The binder covers a patch of helices, strands and loops on a MEDS domain-containing protein from Sphaerotilaceae, where nonpolar side chains lie among acidic and basic ones. All structures and outcomes here are computed predictions, plausible but untested by experiment.

Target sequence: MITTHFHICAFFDSREEAGQVLAPFYREAQARNECNLHLVEADRLDEHRTRLGAAGIDVPACERCGQLVLRPWPDSAGGFDVEGLLEAMDRATAERGAASSPFDGLRVMAQMGWAVRPGIDRLDLLEYEARLNRVLDTNQQLAICVYDLAPLDGATMMDLLRTHPLTMIGGVLRENPFFTPPAEMLRELFARRATGRRRGRSAPAALPVPAPGRRAE

Starting binder, a 91-residue minibinder and the first working design: MEELRKIFEFFREKVMKIIDKFFEIYKKRAEEKKGENVEKLDELFEKVLDVIEEMFEYEEEMIEEGENIPEPMELIMLLLLYILRKVLKRL

Predicted structure:
Amino acid sequence: MITTHFHICAFFDSREEAGQVLAPFYREAQARNECNLHLVEADRLDEHRTRLGAAGIDVPACERCGQLVLRPWPDSAGGFDVEGLLEAMDRATAERGAASSPFDGLRVMAQMGWAVRPGIDRLDLLEYEARLNRVLDTNQQLAICVYDLAPLDGATMMDLLRTHPLTMIGGVLRENPFFTPPAEMLRELFARRATGRRRGRSAPAALPVPAPGRRAE
Amino acid sequence: MEELRKIFEFFREKVMKIIDKFFEIYKKRAEEKKGENVEKLDELFEKVLDVIEEMFEYEEEMIEEGENIPEPMELIMLLLLYILRKVLKRL
Repeated sequence: MITTHFHICAFFDSREEAGQVLAPFYREAQARNECNLHLVEADRLDEHRTRLGAAGIDVPACERCGQLVLRPWPDSAGGFDVEGLLEAMDRATAERGAASSPFDGLRVMAQMGWAVRPGIDRLDLLEYEARLNRVLDTNQQLAICVYDLAPLDGATMMDLLRTHPLTMIGGVLRENPFFTPPAEMLRELFARRATGRRRGRSAPAALPVPAPGRRAE
Repeated sequence: MEELRKIFEFFREKVMKIIDKFFEIYKKRAEEKKGENVEKLDELFEKVLDVIEEMFEYEEEMIEEGENIPEPMELIMLLLLYILRKVLKRL
């Protein structure tokens, strides 16, 4: 498969695992003269710098020359600003891919732990992820969206799979068969907003075997 | 659609039996090893089951709504094994 962009949903058990598994990805970007843009949870910037240093990345030098850019996610006090985040991502990917850039491309790593917290509208997150595919394709850029498994429920995991053509699970990168074309996914998300229906949430049961009457026929 | 539904039901049942068997083995080992952490294992196992059930219910709803879905087994098995590996690290 020949591709000039990737949108990767990465599930990790811990930030330590994520750092170890993703460090080679960052070094490959450096070797290709590409900029690494890391969108980091605001309270973890120093921790992230330390992990990059432990992985052998000269963080001060890379930040000085602009090959590594560490940014906190914007304050979400007003909620998930889908349009603003997409606009910012489009601008960042276009600017760093432009002919005037000293770098030959951009790779984005985004820590998404904040986006799955209580109080954040899941439909806003999913709309963002689905629409991000077009931004990345237009700018021919790569993004890894990193999710911690601990706070995720199964329905959210399935929805995230449907917004990303590639997955990284346990460090293994794979084409994701659940990926849904963004236009189709967005139509479904719009319908969910209009009706308030959620998919995949049912009352818990011990070792579930669906009752015969639970399925529509 | 009925063929696809039967395949998913068979797979779901088989996966749940395997997970239940692994949990029984872990619980027995924890009880033999002074009984410590049995309640924490029960709690963690319930979280794993909740996640898996939600994923299977999600897939059934896609089938019931007439959506075509590809063979999901490899990716679901990787997620289940990764989740179970997380449980195993707790010992």

## Candidate 1

Binder Lys86, in helix 3, changes to Arg. The starting design has no reliable pose, so the lysine has no known partners. Predicted affinity after this change stands below that of the working design. The variant also lacks a reliable pose, leaving no contacts to explain the drop. Lys86 stays.

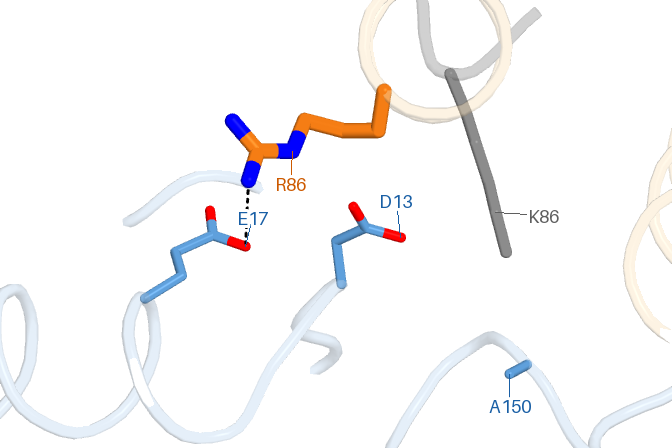
Lys86 to Arg near target Asp13, Glu17 and Ala150, with the old side chain gray, the new one orange and target residues blue. Dashes in these pictures mark polar contacts in a single prediction; a bond that most other predictions lack is treated as absent in the text.

## Candidate 2

Pro72 changes to Lys and Leu78 to Glu, both in binder helix 3 and neither with established contacts. With this pair, predicted binding improves greatly.

A defined pose emerges. Lys72 rests against target Pro177 and Phe178, while Glu78 forms a salt bridge with Arg174 on a target strand. Removing proline may steady the helix, and glutamate suits a basic neighbor better than leucine does, but their contributions cannot be separated. Both changes enter the working design.

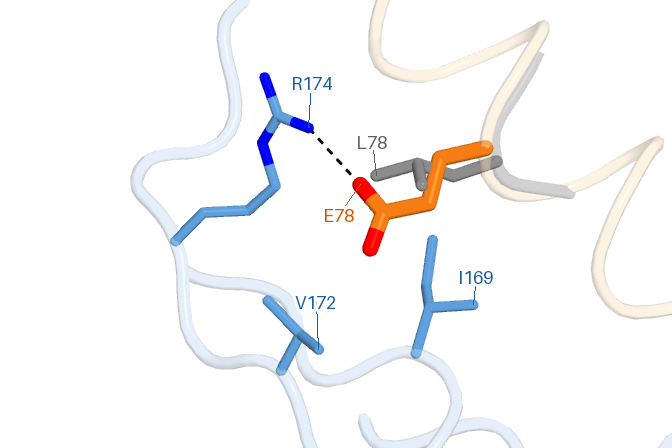
Leu78 to Glu, with target Ile169, Val172 and Arg174.

## Candidate 3

Glu65, in a binder loop with no lasting target contact, changes to Asp. The variant and the working design are predicted to bind about equally. The shorter acid finds no partner either, and binder Lys47 loses contact with target Met157 at no evident cost. The change is set aside.

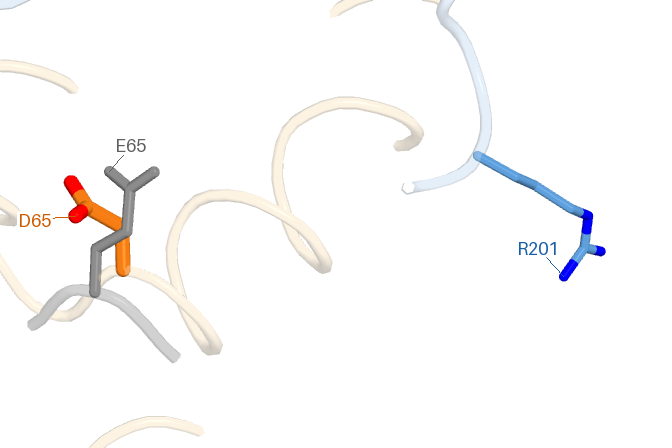
Glu65 to Asp, with target Arg201.

## Candidate 4

Binder Lys27 changes to Arg in helix 1, and Glu46 to Thr and Lys47 to Met in helix 2. Only Lys47 engages the target, hydrogen bonding to the backbone of Leu149, Ala150 and Leu152 and lying against Ala150 and Met157. Modelled affinity after these changes is roughly level with that of the working design.

Met47 cannot donate those bonds, but touches target Leu149, and binder Arg90 gains a hydrogen bond to the backbone of target Asp13. Arg27 and Thr46 stay clear of the target. The gains may offset the losses. None of the changes is kept.

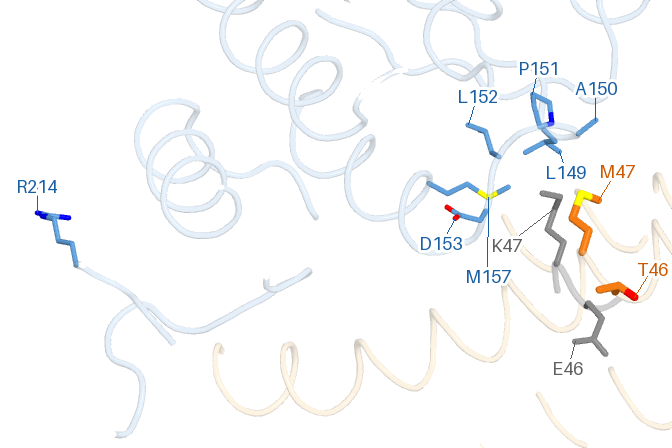
Lys47 to Met and Glu46 to Thr, with the target stretch from Leu149 to Asp153, Met157 and Arg214.

## Candidate 5

Binder Lys27, away from the interface, changes to Arg, and Lys86 changes to Ile. Lys86 lies against target Asp13 and forms a salt bridge with target Glu17. With these changes, computed binding holds about steady.

Ile86 still touches Asp13 but gives up the bridge. Binder Lys89 now pairs with Asp13, and binder Ile52 and Glu57 reach the target's C-terminal tail, which may compensate. The working design is unchanged.

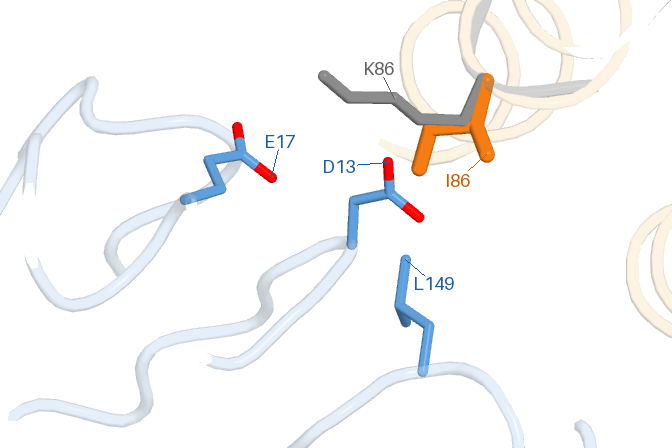
Lys86 to Ile, with target Asp13, Glu17 and Leu149.

## Candidate 6

Glu67, a binder loop residue without a steady partner, changes to Asp. Set against the working design, the variant is expected to bind about the same. Asp67 also stays off the target, so the length of this acid probably matters little. Glu67 remains.

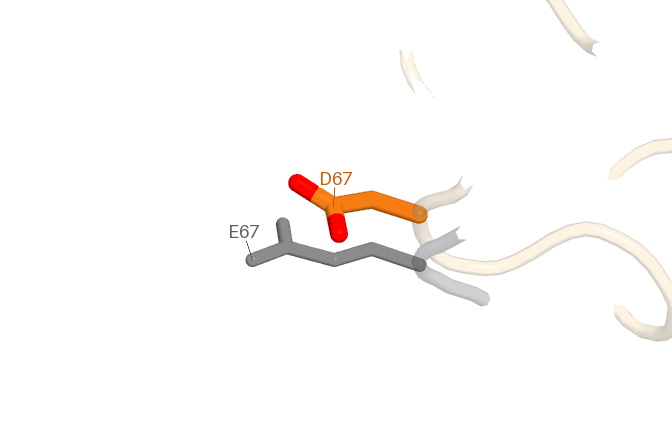
Glu67 to Asp, with no target residue close enough to draw.

## Candidate 7

Leu49 changes to Tyr in binder helix 2, and Asn68 to Met in the following loop. Leu49 has no stable target contact, and Asn68 only grazes target Pro177. Predicted affinity after the pair stays near that of the working design.

Neither new side chain holds on to the target, but the pose shifts. Binder Glu54 and Met55 meet target Gly154, while binder Lys47 loses part of its grip and Glu54 nears the like-charged target Asp153. These effects may cancel, and the pair is left behind.

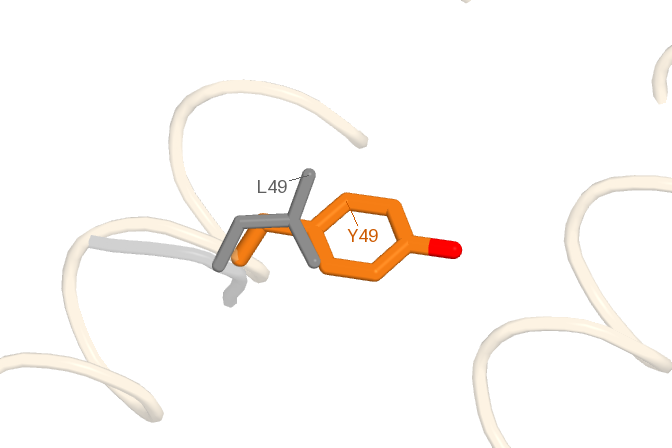
Leu49 to Tyr, with the old binder laid onto the new pose and no target residue close enough to draw.

## Candidate 8

Glu74 and Arg90, in binder helix 3, both change to Pro. Glu74 forms a salt bridge with target Arg174, and Arg90 one with target Asp13. With the two prolines, predicted binding weakens sharply.

No dependable pose remains. Proline carries no charge and lacks the backbone NH that helices use for hydrogen bonding, so lost bridges and a distorted helix are both plausible causes. Neither position can be blamed alone, and both changes are discarded.

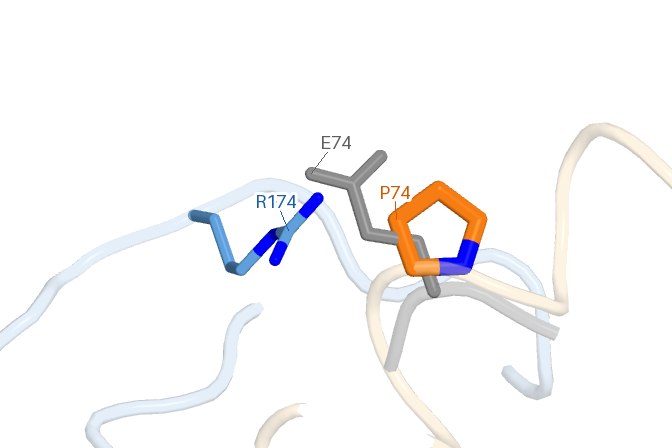
Glu74 to Pro, with target Arg174.

## Candidate 9

Binder Lys27 changes to Gln, Leu49 to Arg and Tyr82 to Ile. The first two make no steady target contact. Tyr82, in helix 3, lies against target Glu17, Leu149, Ile169 and Gly170, and hydrogen bonds to Glu17 and the Asp13 backbone. The variant is predicted to bind more weakly than the working design.

The pose moves, and Ile82 retains only Leu149 and Ile169. Gln27 and Arg49 remain off the target. Losing tyrosine's reach and hydroxyl is the likeliest cause, although that change is not tested alone. All three are dropped.

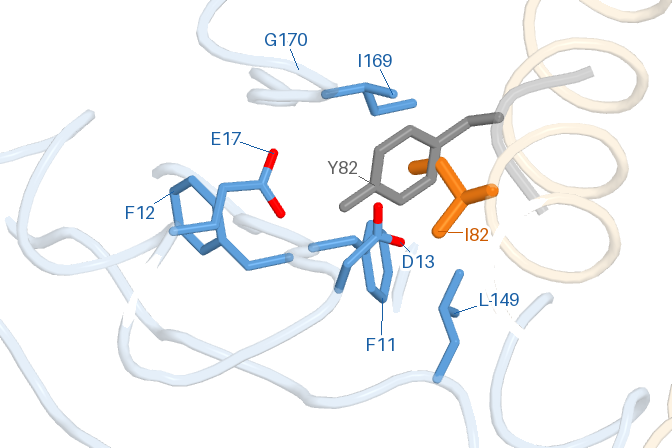
Tyr82 to Ile, with target Phe11, Phe12, Asp13, Glu17, Leu149, Ile169 and Gly170.

## Candidate 10

Glu9, in binder helix 1 and out of contact with the target, changes to Gln. Computed affinity after this change is about level with that of the working design. Gln9 has no partner either. Elsewhere, contacts appear with the target's tail and Asp13 backbone, and some with target Met157 and Met158 lapse, without a clear net effect. Glu9 stays.

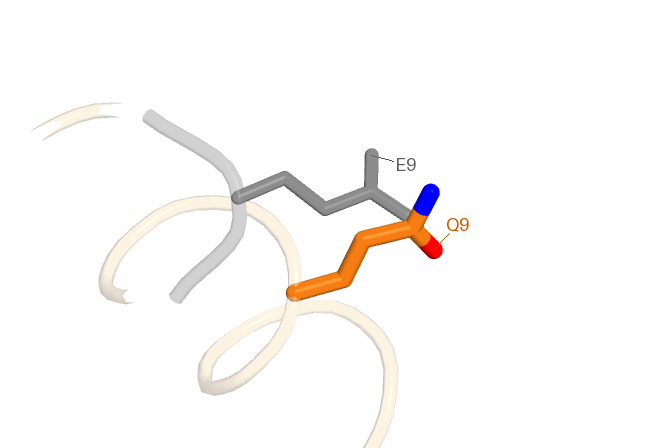
Glu9 to Gln, with no target residue close enough to draw.

## Candidate 11

Asp50 changes to Ser and Val51 to Lys in binder helix 2, along with Glu65 to Asp in the loop. Asp50 hydrogen bonds to the backbone of target Gly154 but sits near the like-charged target Asp153. Val51 just brushes target Gly154 and Met157, and Glu65 has no partner. With these changes, predicted binding improves.

The pose shifts. Lys51 hydrogen bonds to the target backbone at Leu149, Ala150 and Leu152 and lies along Met157, largely taking over from binder Lys47. Ser50 has no steady contact, while binder Glu54 and Met55 settle against Gly154, placing Glu54 near Asp153.

Lysine suits this loop because its amine can bond to backbone carbonyls while its carbon chain covers methionine. Removing Asp50 may also ease repulsion. Asp65 made little difference alone, so the gain probably comes from one or both helix changes. All three join the working design.

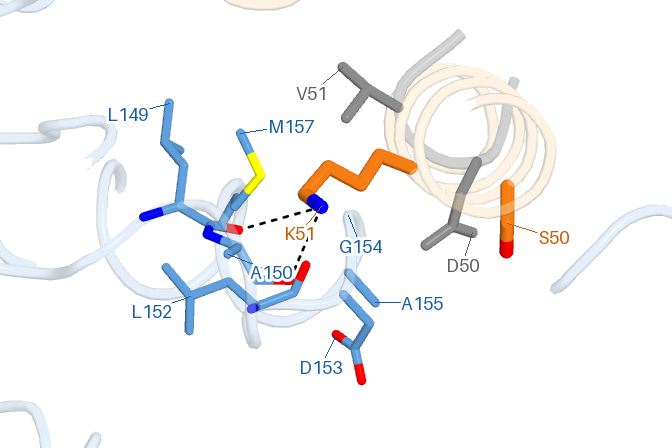
Val51 to Lys and Asp50 to Ser, with target Leu149, Ala150, Leu152, Asp153, Gly154, Ala155 and Met157.

## Candidate 12

Leu79, in binder helix 3, changes to Gln. The leucine nestles against target Phe11, Met157 and Ile169. The variant is predicted to bind far more weakly than the working design. It no longer adopts a reliable pose, probably because burying a polar amide among these nonpolar side chains costs hydrogen bonds to water that nothing replaces. Leu79 is retained.

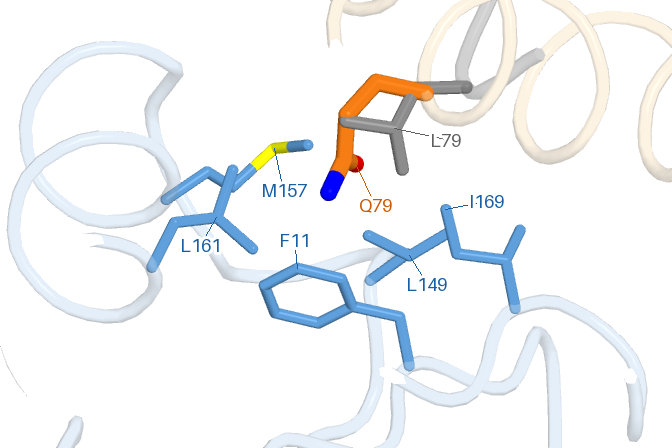
Leu79 to Gln, with the variant laid onto the earlier pose beside target Phe11, Leu149, Met157, Leu161 and Ile169.

## Candidate 13

Binder Lys86, which touches target Asp13 and bridges to target Glu17, changes to Glu. Modelled affinity after this change falls below that of the working design.

The pose shifts, and Glu86 still touches Asp13 but forms no bridge. Neutral isoleucine was tolerated here in candidate 5, so putting an acid beside the target's acids may matter more than losing the bridge. The working design keeps Lys86.

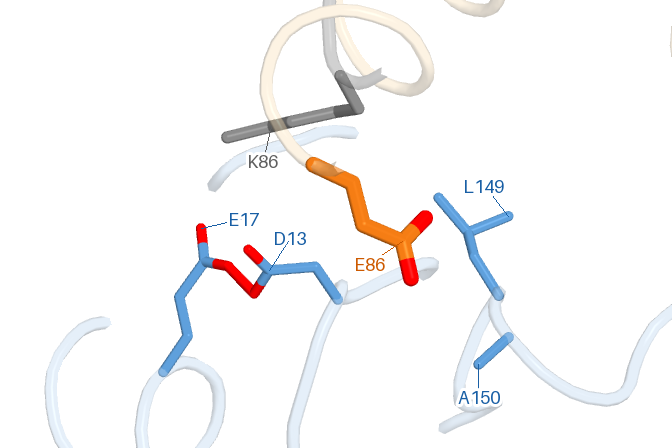
Lys86 to Glu, with target Asp13, Glu17, Leu149 and Ala150.

## Candidate 14

Glu61 changes to Tyr in binder helix 2, and Ile83 to Leu in helix 3. Glu61 forms a salt bridge with target Arg162, while Ile83 only skims target Leu149 and Met157. With this pair, expected binding is essentially unchanged.

In a shifted pose, Tyr61 lies against target Met158, Arg162 and Gly200 and hydrogen bonds to Arg162 and Arg192. Leu83 meets target Leu149. However, binder Tyr58 loses its hold on Met158, Asp159 and Arg162, so one tyrosine seems merely to replace the other. Neither change is adopted.

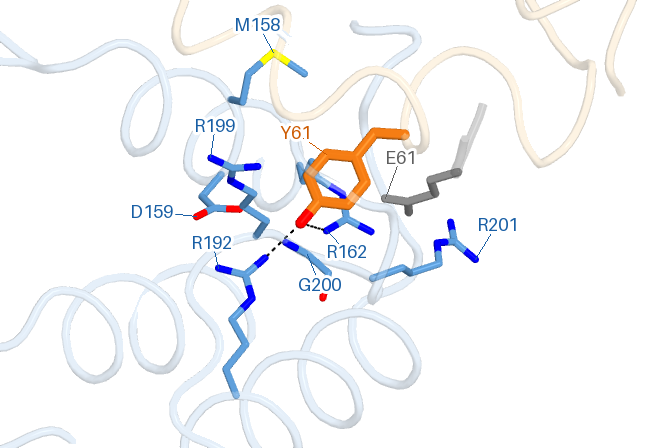
Glu61 to Tyr, with target Met158, Asp159, Arg162, Arg192, Arg199, Gly200 and Arg201.

## Candidate 15

Glu57, in binder helix 2 with no lasting target contact, changes to Asp. Compared with the working design, the variant is predicted to bind much more tightly.

Asp57 makes only glancing contact with target Ser202. Nearby, binder Tyr58 gains a hydrogen bond to target Arg192, and binder Met62 comes against target Arg162. The shorter side chain may let its neighbors seat better, though its own contacts do not explain so large a gain. The change is kept.

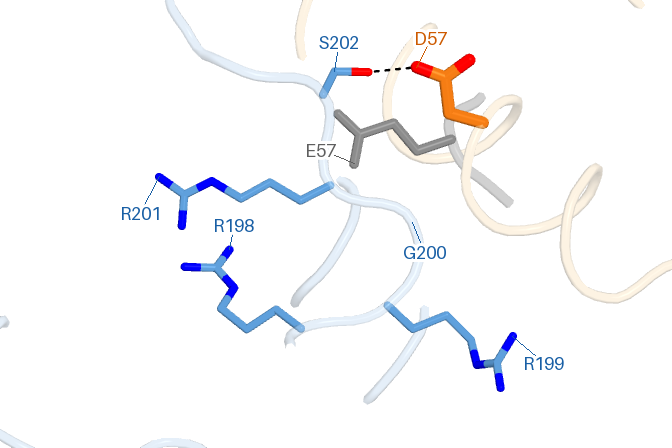
Glu57 to Asp, with target Arg198, Arg199, Gly200, Arg201 and Ser202.

## What the predictions favor

Candidate 15 is the best design overall, with a confidently modelled interface and far stronger predicted binding than the start. It carries Asp50 to Ser, Val51 to Lys, Glu57 to Asp, Glu65 to Asp, Pro72 to Lys and Leu78 to Glu.

Final binder: MEELRKIFEFFREKVMKIIDKFFEIYKKRAEEKKGENVEKLDELFEKVLSKIEEMFDYEEEMIEDGENIPEKMELIMELLLYILRKVLKRL

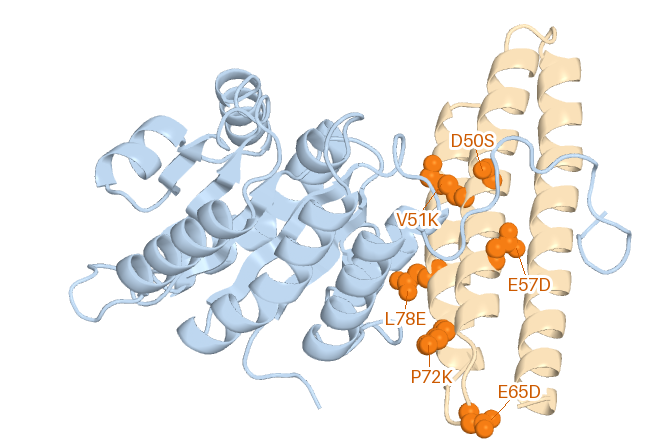
The final complex, with the target pale blue, the binder pale orange and side chains that differ from the start as orange spheres.

On binder helix 3, the predictions favor nonpolar side chains at 75, 76 and 79, covering target Met157, Leu161, Ile169 and Phe178, with the clearest evidence for Leu79. Tyr82 links that patch to target Asp13 and Glu17 through its ring and hydroxyl. Around these, Lys72 covers target Pro177 and Phe178, Glu78 pairs with target Arg174, and Lys86 and Arg90 pair with target Glu17 and Asp13.

On helix 2, they favor a long hydrogen bond donor, Lys51, for the target backbone around Leu149 to Leu152, alongside a small, neutral Ser50. Met55 covers target Gly154 and Met158, Tyr58 bonds to target Asp159, Arg162 and Arg192, and the shorter acid is preferred at 57.

The predictions argue against a polar residue at binder position 79, an acid at 86, prolines in helix 3 and, less certainly, losing the tyrosine at 82. Conservative changes at 9, 65 and 67, off the interface, offer little.